Side-chain swaps in a minibinder against ADP-ribosylation factor GTPase-activating protein 1

The starting design is a 77-residue minibinder that meets its target, ADP-ribosylation factor GTPase-activating protein 1, with two helices and a loop. All structures and outcomes here are computed predictions, and none comes from an experiment.

Target sequence: MASPRTRRVLKEVRTQDENNICFECRAFNPQWVSVTYGIWICLECSGKHRGLGVHLSFVRSVTMDKWKDLELEKMKAGGNAKFRQFLESQDADPCWTLHEKYNSRAAALFRDQVCWP

Starting design: ESAALKELKRLYNLYLKHGKVIYKTMAYELMFANFPGLFEELAEEAAAEYDEDEYYSISYFSDAAFKKMVDKVLAAA

Co-folded model of the target and the binder:
């Protein structure tokens, strides 16, 4: 389970960067994340992300999983608004399927940015 | 039998029948919400089977680990 310190950090990060709604479907108060992009996603979208494979998206539960400090730094470096704005800046197709989006050059570039905060 | 245990059995049987990850994930969330101390203990036992560098989300645990955790919650509660 997430430590008290981890819960405190993630509670603060949740208040930022449009993280209070699911990145994919806008469901309220997401309890899952993809640390690969620092994005917050709902339970159903977390299942779809797991289907992409860990090399494209590494999903964690905000509360049920143990967190490493590096993973907390990735959540600070990424974010729902940051990734959305980045995709827009790269002229990403808003009609992409999930698989197309996360296999895109834009997604790959953003992963590299989060990896090197 | 509590409502939580009835729901856990329902989700477990749905997972066995359909194999959809959502039922497995809902079962984890249910066990965490209703039996947090026992759930943490069982999750630590299951995580011990993984390399430290390969630690995944609890929802990535094998079906065998998942079934063992559900069985222990049902037996202990």
């Amino acid at each position: 389970m997430a430590s008290p310190r981890t819960r405190r950090v993630l509670k603060e990060v949740r208040t930022q960067d449009e993280n209070n709604i699911c990145f994919e479907c806008r469901a309220f108060n997401p309890q899952w994340v993809s640390v690969t992009y620092g994005i917050w996603i709902c339970l159903e979208c977390s299942g779809k992300h797991r289907g992409l494979g860990v090399h494209l998206s590494f999903v964690r539960s905000v509360t049920m999983d143990k967190w490493k400090d590096l993973e907390l730094e990735k959540m600070k470096a990424g974010g729902n608004a940051k990734f959305r704005q980045f995709l827009e800046s790269q002229d990403a197709d808003p009609c992409w399927t999930l698989h197309e989006k996360y296999n895109s050059r834009a997604a790959a570039l953003f992963r590299d940015q989060v990896c090197w905060p | 039998e509590s409502a939580a245990l009835k729901e856990l059995k329902r989700l477990y049987n749905l997972y066995l029948k359909h194999g959809k990850v959502i039922y497995k994930t809902m079962a984890y969330e249910l066990m965490f919400a209703n039996f947090p101390g026992l759930f943490e203990e069982l999750a630590e036992e299951a995580a011990a089977e993984y390399d430290e560098d390969e630690y995944y989300s609890i929802s990535y645990f094998s079906d065998a680990a998942f079934k063992k955790m559900v069985d222990k919650v049902l037996a202990a509660a």

On the binder's helix 2, I22, T25 and M26 rest against target L43, while Y28, E29 and F32 gather around target M64. T25 hydrogen-bonds to target R50, and E29 to target W32. Helix 3 places F39 on target M64, E40 on target M1, and E44 in a salt bridge with target K66. Binder loop residues 57 to 60 reach target W32, R50, V54, F58, V59, M64 and D65.

Each mutant is compared with the template, meaning the best design so far. Swaps are always in the binder, and target residues are marked as such.

1. E40→A is predicted to be tolerated. This helix 3 position touches target M1 with either side chain, suggesting that the contact needs neither glutamate's charge nor its length. The starting design remains the template.

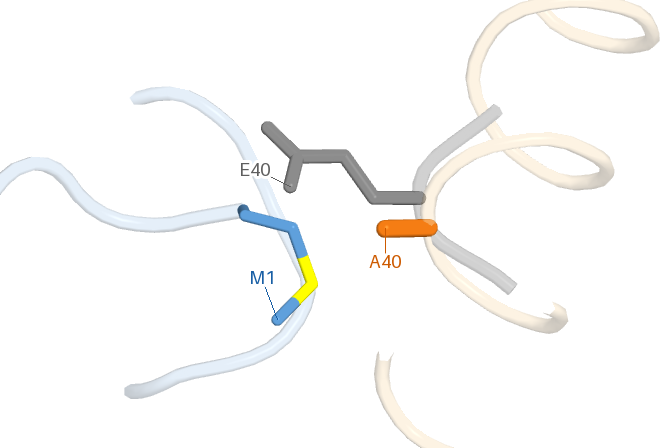
E40→A beside target M1, with the old side chain gray, the new one orange and target residues blue. In every panel, a dashed line is a polar contact in that particular model; only those that persist from model to model count as bonds in the text.

2. Y56→D with I58→M is predicted to be severely damaging, and no reliable binding pose emerges. In the template's loop, Y56 only grazes target F58 and R60, whereas I58 sits on target M64 and hydrogen-bonds through its backbone to target D65. A flexible methionine may brace the loop less well, but either swap could be responsible.

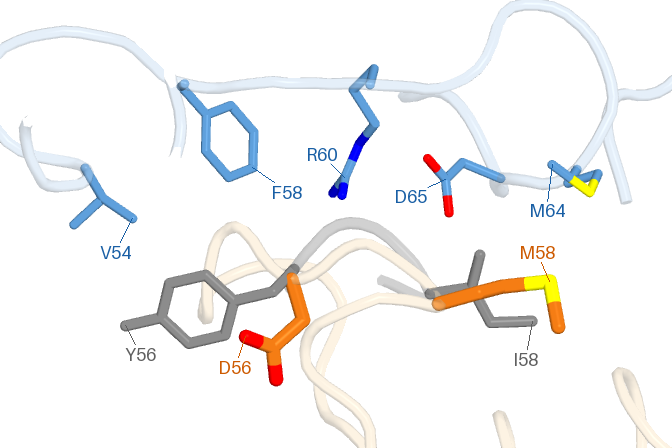
Y56→D and I58→M with target F58, R60, M64 and D65.

3. The pair F39→K and D53→N is also predicted to be highly damaging. The mutant has no dependable placement on the target. F39 normally lies against target M64, and loop residue D53 just brushes target K68. A charge in place of a ring beside methionine is the likelier cause, though the swaps are not separated.

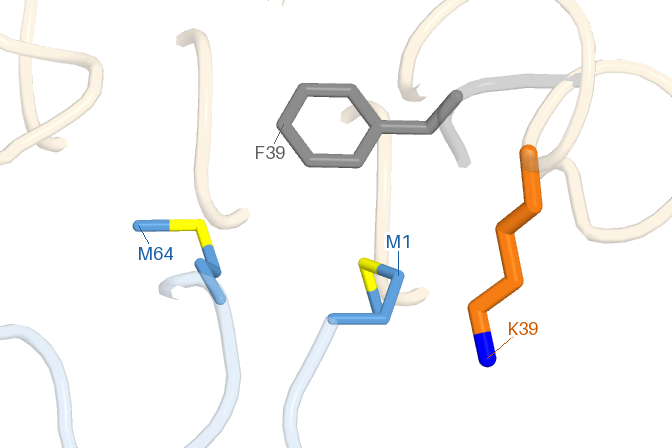
F39→K near target M1 and M64.

4. S59→A is predicted to be strongly advantageous. Serine touches target W32 and R50 and hydrogen-bonds to the latter. Alanine bonds to target R50 through its backbone and nestles against target R50 and V59. Nearby, binder S57 gains contact with target F58 and R60, and I58 with target W32. A nonpolar side chain seems to let the loop settle closer. This mutant becomes the template.

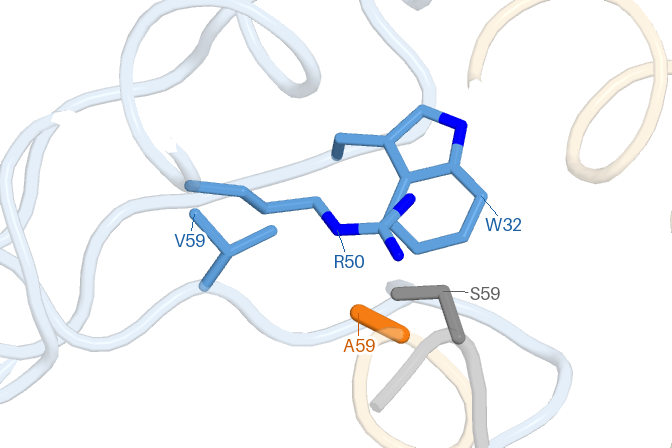
S59→A among target W32, R50 and V59.

5. For Y60→F, the predicted effect is severely damaging, with no credible pose. Tyrosine lies among target R50, V54, F58 and V59 and hydrogen-bonds to the backbone of target V59. Phenylalanine lacks only the hydroxyl, so that group probably anchors the ring in place.

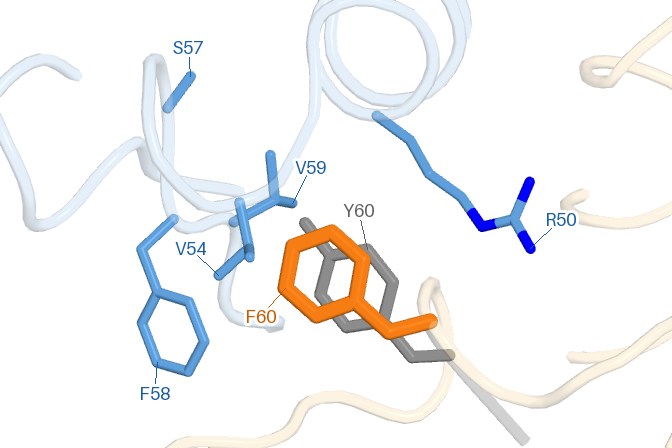
Y60→F among target R50, V54, F58 and V59.

6. Combining A59→D and Y60→E is predicted to be very damaging. D59 forms a salt bridge with target R50, but E60 keeps no stable hold on the target. The hydrogen bond from T25 to target R50 and the salt bridge from binder E44 to target K66 also disappear. Pairing with the arginine apparently cannot replace the tyrosine's fit, and the aspartate may carry a cost of its own.

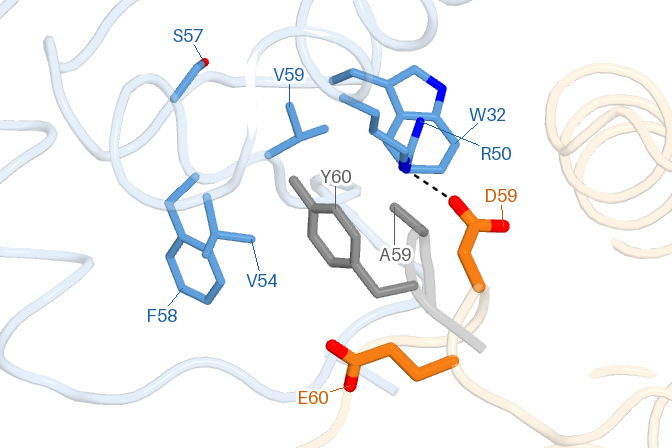
A59→D and Y60→E near target W32, R50, F58 and V59.

7. F32→T together with E44→Q is predicted to be strongly damaging. F32 spans target M1, T63 and M64, while the smaller threonine reaches only the last. Neutral Q44 loses the salt bridge to target K66, and F39 comes away from target M64. Both the reduced nonpolar cover and the lost charge pair plausibly contribute.

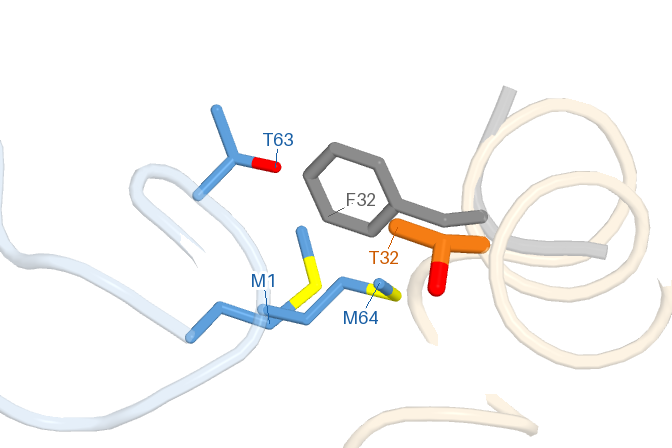
F32→T beside target M1, T63 and M64.

8. The triple mutant E40→K, Y56→L and A59→P is predicted to be highly damaging. It cannot be placed on the target with confidence. In the template, E40 touches target M1, Y56 skims target F58 and R60, and the backbone of A59 bonds to target R50. Proline restricts the backbone and has no amide hydrogen, so it could distort the loop, but the other swaps remain suspects.

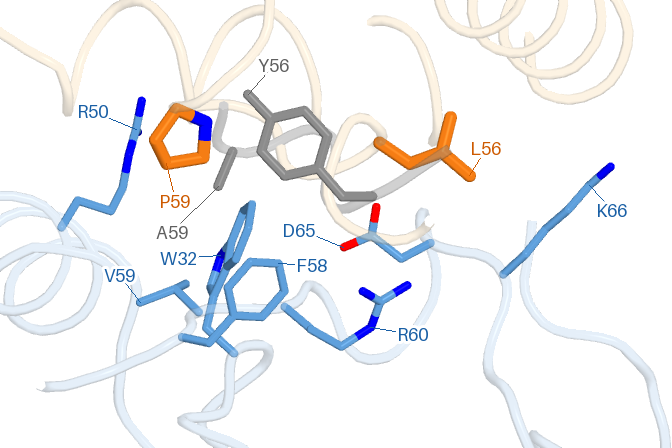
A59→P and Y56→L, overlaid on the template's pose, near target W32, R50, F58 and R60.

9. Alone, I58→L is predicted to be severely damaging. Leucine keeps the contact with target M64 and the backbone bond to target D65, but no longer packs against target W32 or D65. Binder S57 also loses target F58. As the two residues are isomers, shape probably decides the matter, with isoleucine's branch at the β-carbon suiting this site.

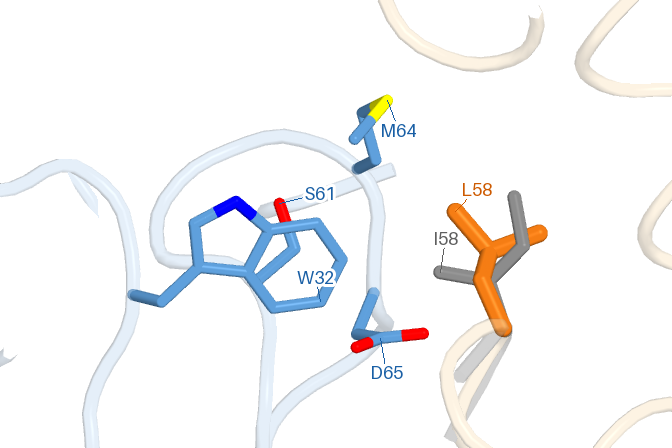
I58→L between target W32, M64 and D65.

10. E29→L plus S57→D is predicted to be very damaging, leaving no trustworthy pose. The template's E29 hydrogen-bonds to target W32, which a leucine side chain cannot do. Binder S57 bonds to target D65 and the backbone of target V59, so aspartate there would put one acid beside another. Either change could explain the result.

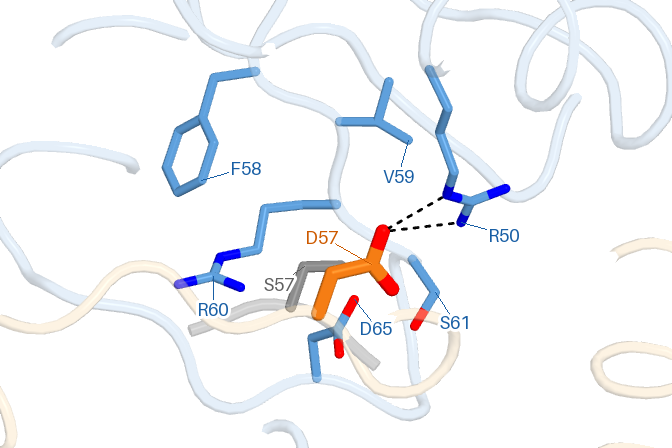
S57→D near target F58, V59, R60 and D65.

11. T25→L with E54→P is predicted to be advantageous. Position 25 gives up its hydrogen bond to target R50, but leucine keeps target W32 and L43 and extends to target S46. Loop position 54 has only glancing contacts before and after, though its neighbour Y55 gains target V54. Leucine may suit the largely nonpolar patch and proline may stiffen the loop, but their shares are unknown. Both swaps enter the template.

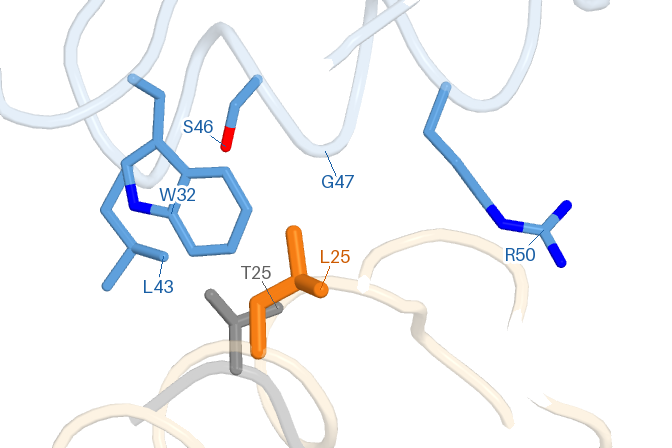
T25→L with target W32, L43, S46 and R50.

12. The prediction for I22→V is that it is tolerated. Isoleucine touches target E44, and valine touches both target E44 and L43, while L25 loses target L43. This looks like an even trade along helix 2, and the template is unchanged.

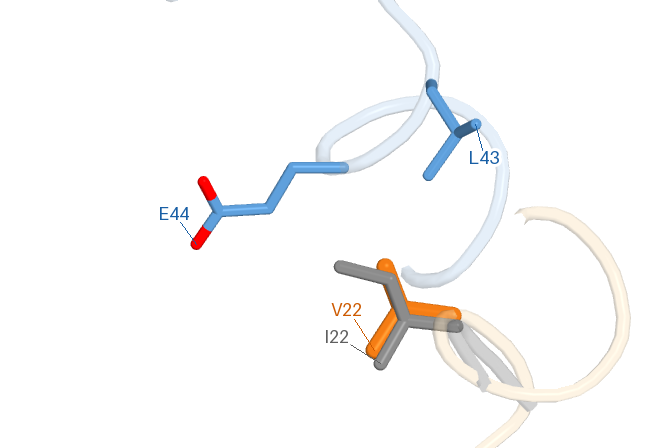
I22→V beside target L43 and E44.

13. Together, M26→E, Y55→I and Y60→M are predicted to be strongly damaging. E26 still meets target L43, and position 55 shifts from target V54 and F58 to target K68. M60 merely skims target R50, losing the tyrosine's broad contact and hydrogen bonds. Given mutant 5, that loss is probably the main cause.

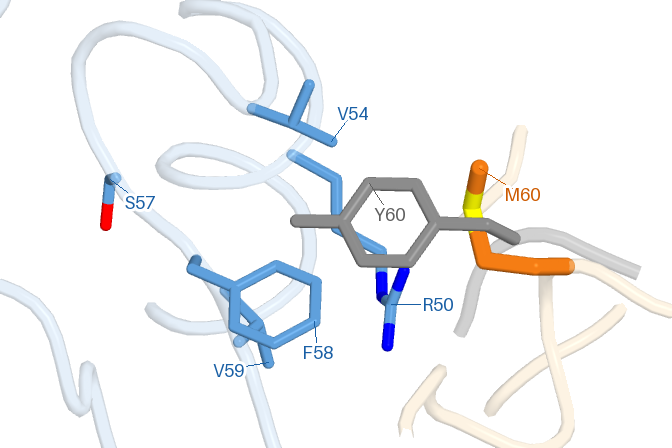
Y60→M near target R50, V54, F58 and V59.

14. The set Y55→A, I58→V and A59→M is predicted to be advantageous. M59 keeps the backbone bond to target R50 and extends its packing from target V59 to target W32, S46 and R50. V58, still β-branched, retains target W32 and M64 and the backbone bond to target D65. Position 55 leaves target V54 and F58 for target K68, while Y56 gains target D65 and a hydrogen bond to the backbone of target M1. Methionine may fill space that alanine leaves empty, although no swap is tested alone. All three join the template.

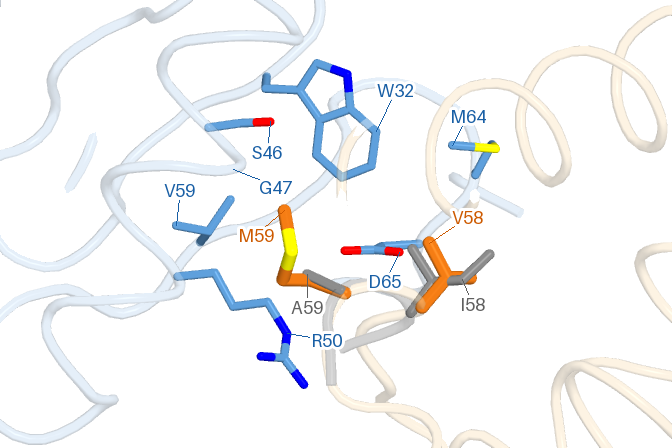
A59→M and I58→V with target W32, S46, R50, V59, M64 and D65.

15. Y28→V, E40→Q and V58→L are jointly predicted to be highly damaging. V28 and Q40 still touch target M64 and M1, respectively. Leucine at 58 again loses target W32, and Y56 loses its hold on target M1 and D65. The resemblance to mutant 9 points to the leucine, without clearing the other swaps.

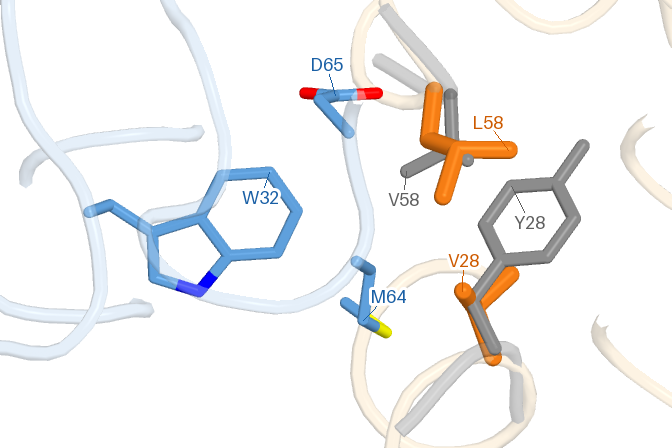
V58→L and Y28→V near target W32, M64 and D65.

16. With E29→F, A55→E and Y56→W, the predicted result is severely damaging, and no convincing pose is found. In the template, E29 bonds to target W32, A55 touches target K68, and Y56 bonds to target M1, R60 and K66. Phenylalanine forfeits the bond to target W32 and tryptophan may crowd the loop, but the cause cannot be assigned.

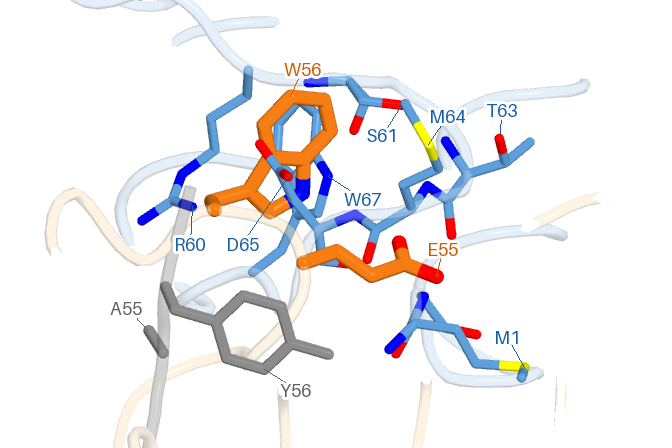
Y56→W and A55→E, overlaid on the template's pose, near target M1, R60, M64 and D65.

The best design overall is mutant 14, which differs from the start by T25→L, E54→P, Y55→A, I58→V and S59→M. Its interface is modelled with confidence, and it is predicted to be far better than the starting design.

Final design: ESAALKELKRLYNLYLKHGKVIYKLMAYELMFANFPGLFEELAEEAAAEYDEDPAYSVMYFSDAAFKKMVDKVLAAA

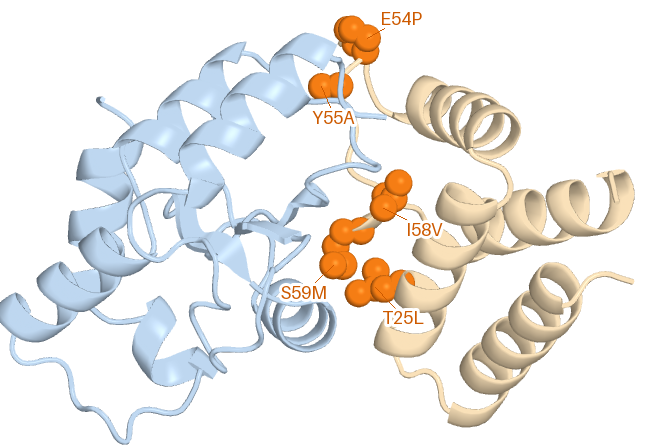
The final complex, with the target pale blue, the binder pale orange and side chains that differ from the start as orange spheres.

Against this target, the predictions favor an interface carried by binder loop positions 58 to 60. Position 60 calls for tyrosine, hydroxyl included, against target R50, V54, F58 and V59. Position 59 does best with nonpolar alanine or methionine, and position 58 with β-branched isoleucine or valine between target W32 and M64.

With less certainty, because the evidence comes from combined swaps, they favor leucine at 25 on target W32 and L43, and aromatic Y28, F32 and F39 around target M64. The same holds for keeping binder Y56 and S57 near target D65, E29 bonded to target W32, and binder E44 paired with target K66. Valine at 22 and alanine at 40 are acceptable. The predictions argue most clearly against replacing Y60 or putting leucine at 58, and more tentatively against proline at 59 or acidic side chains at 57 and 59.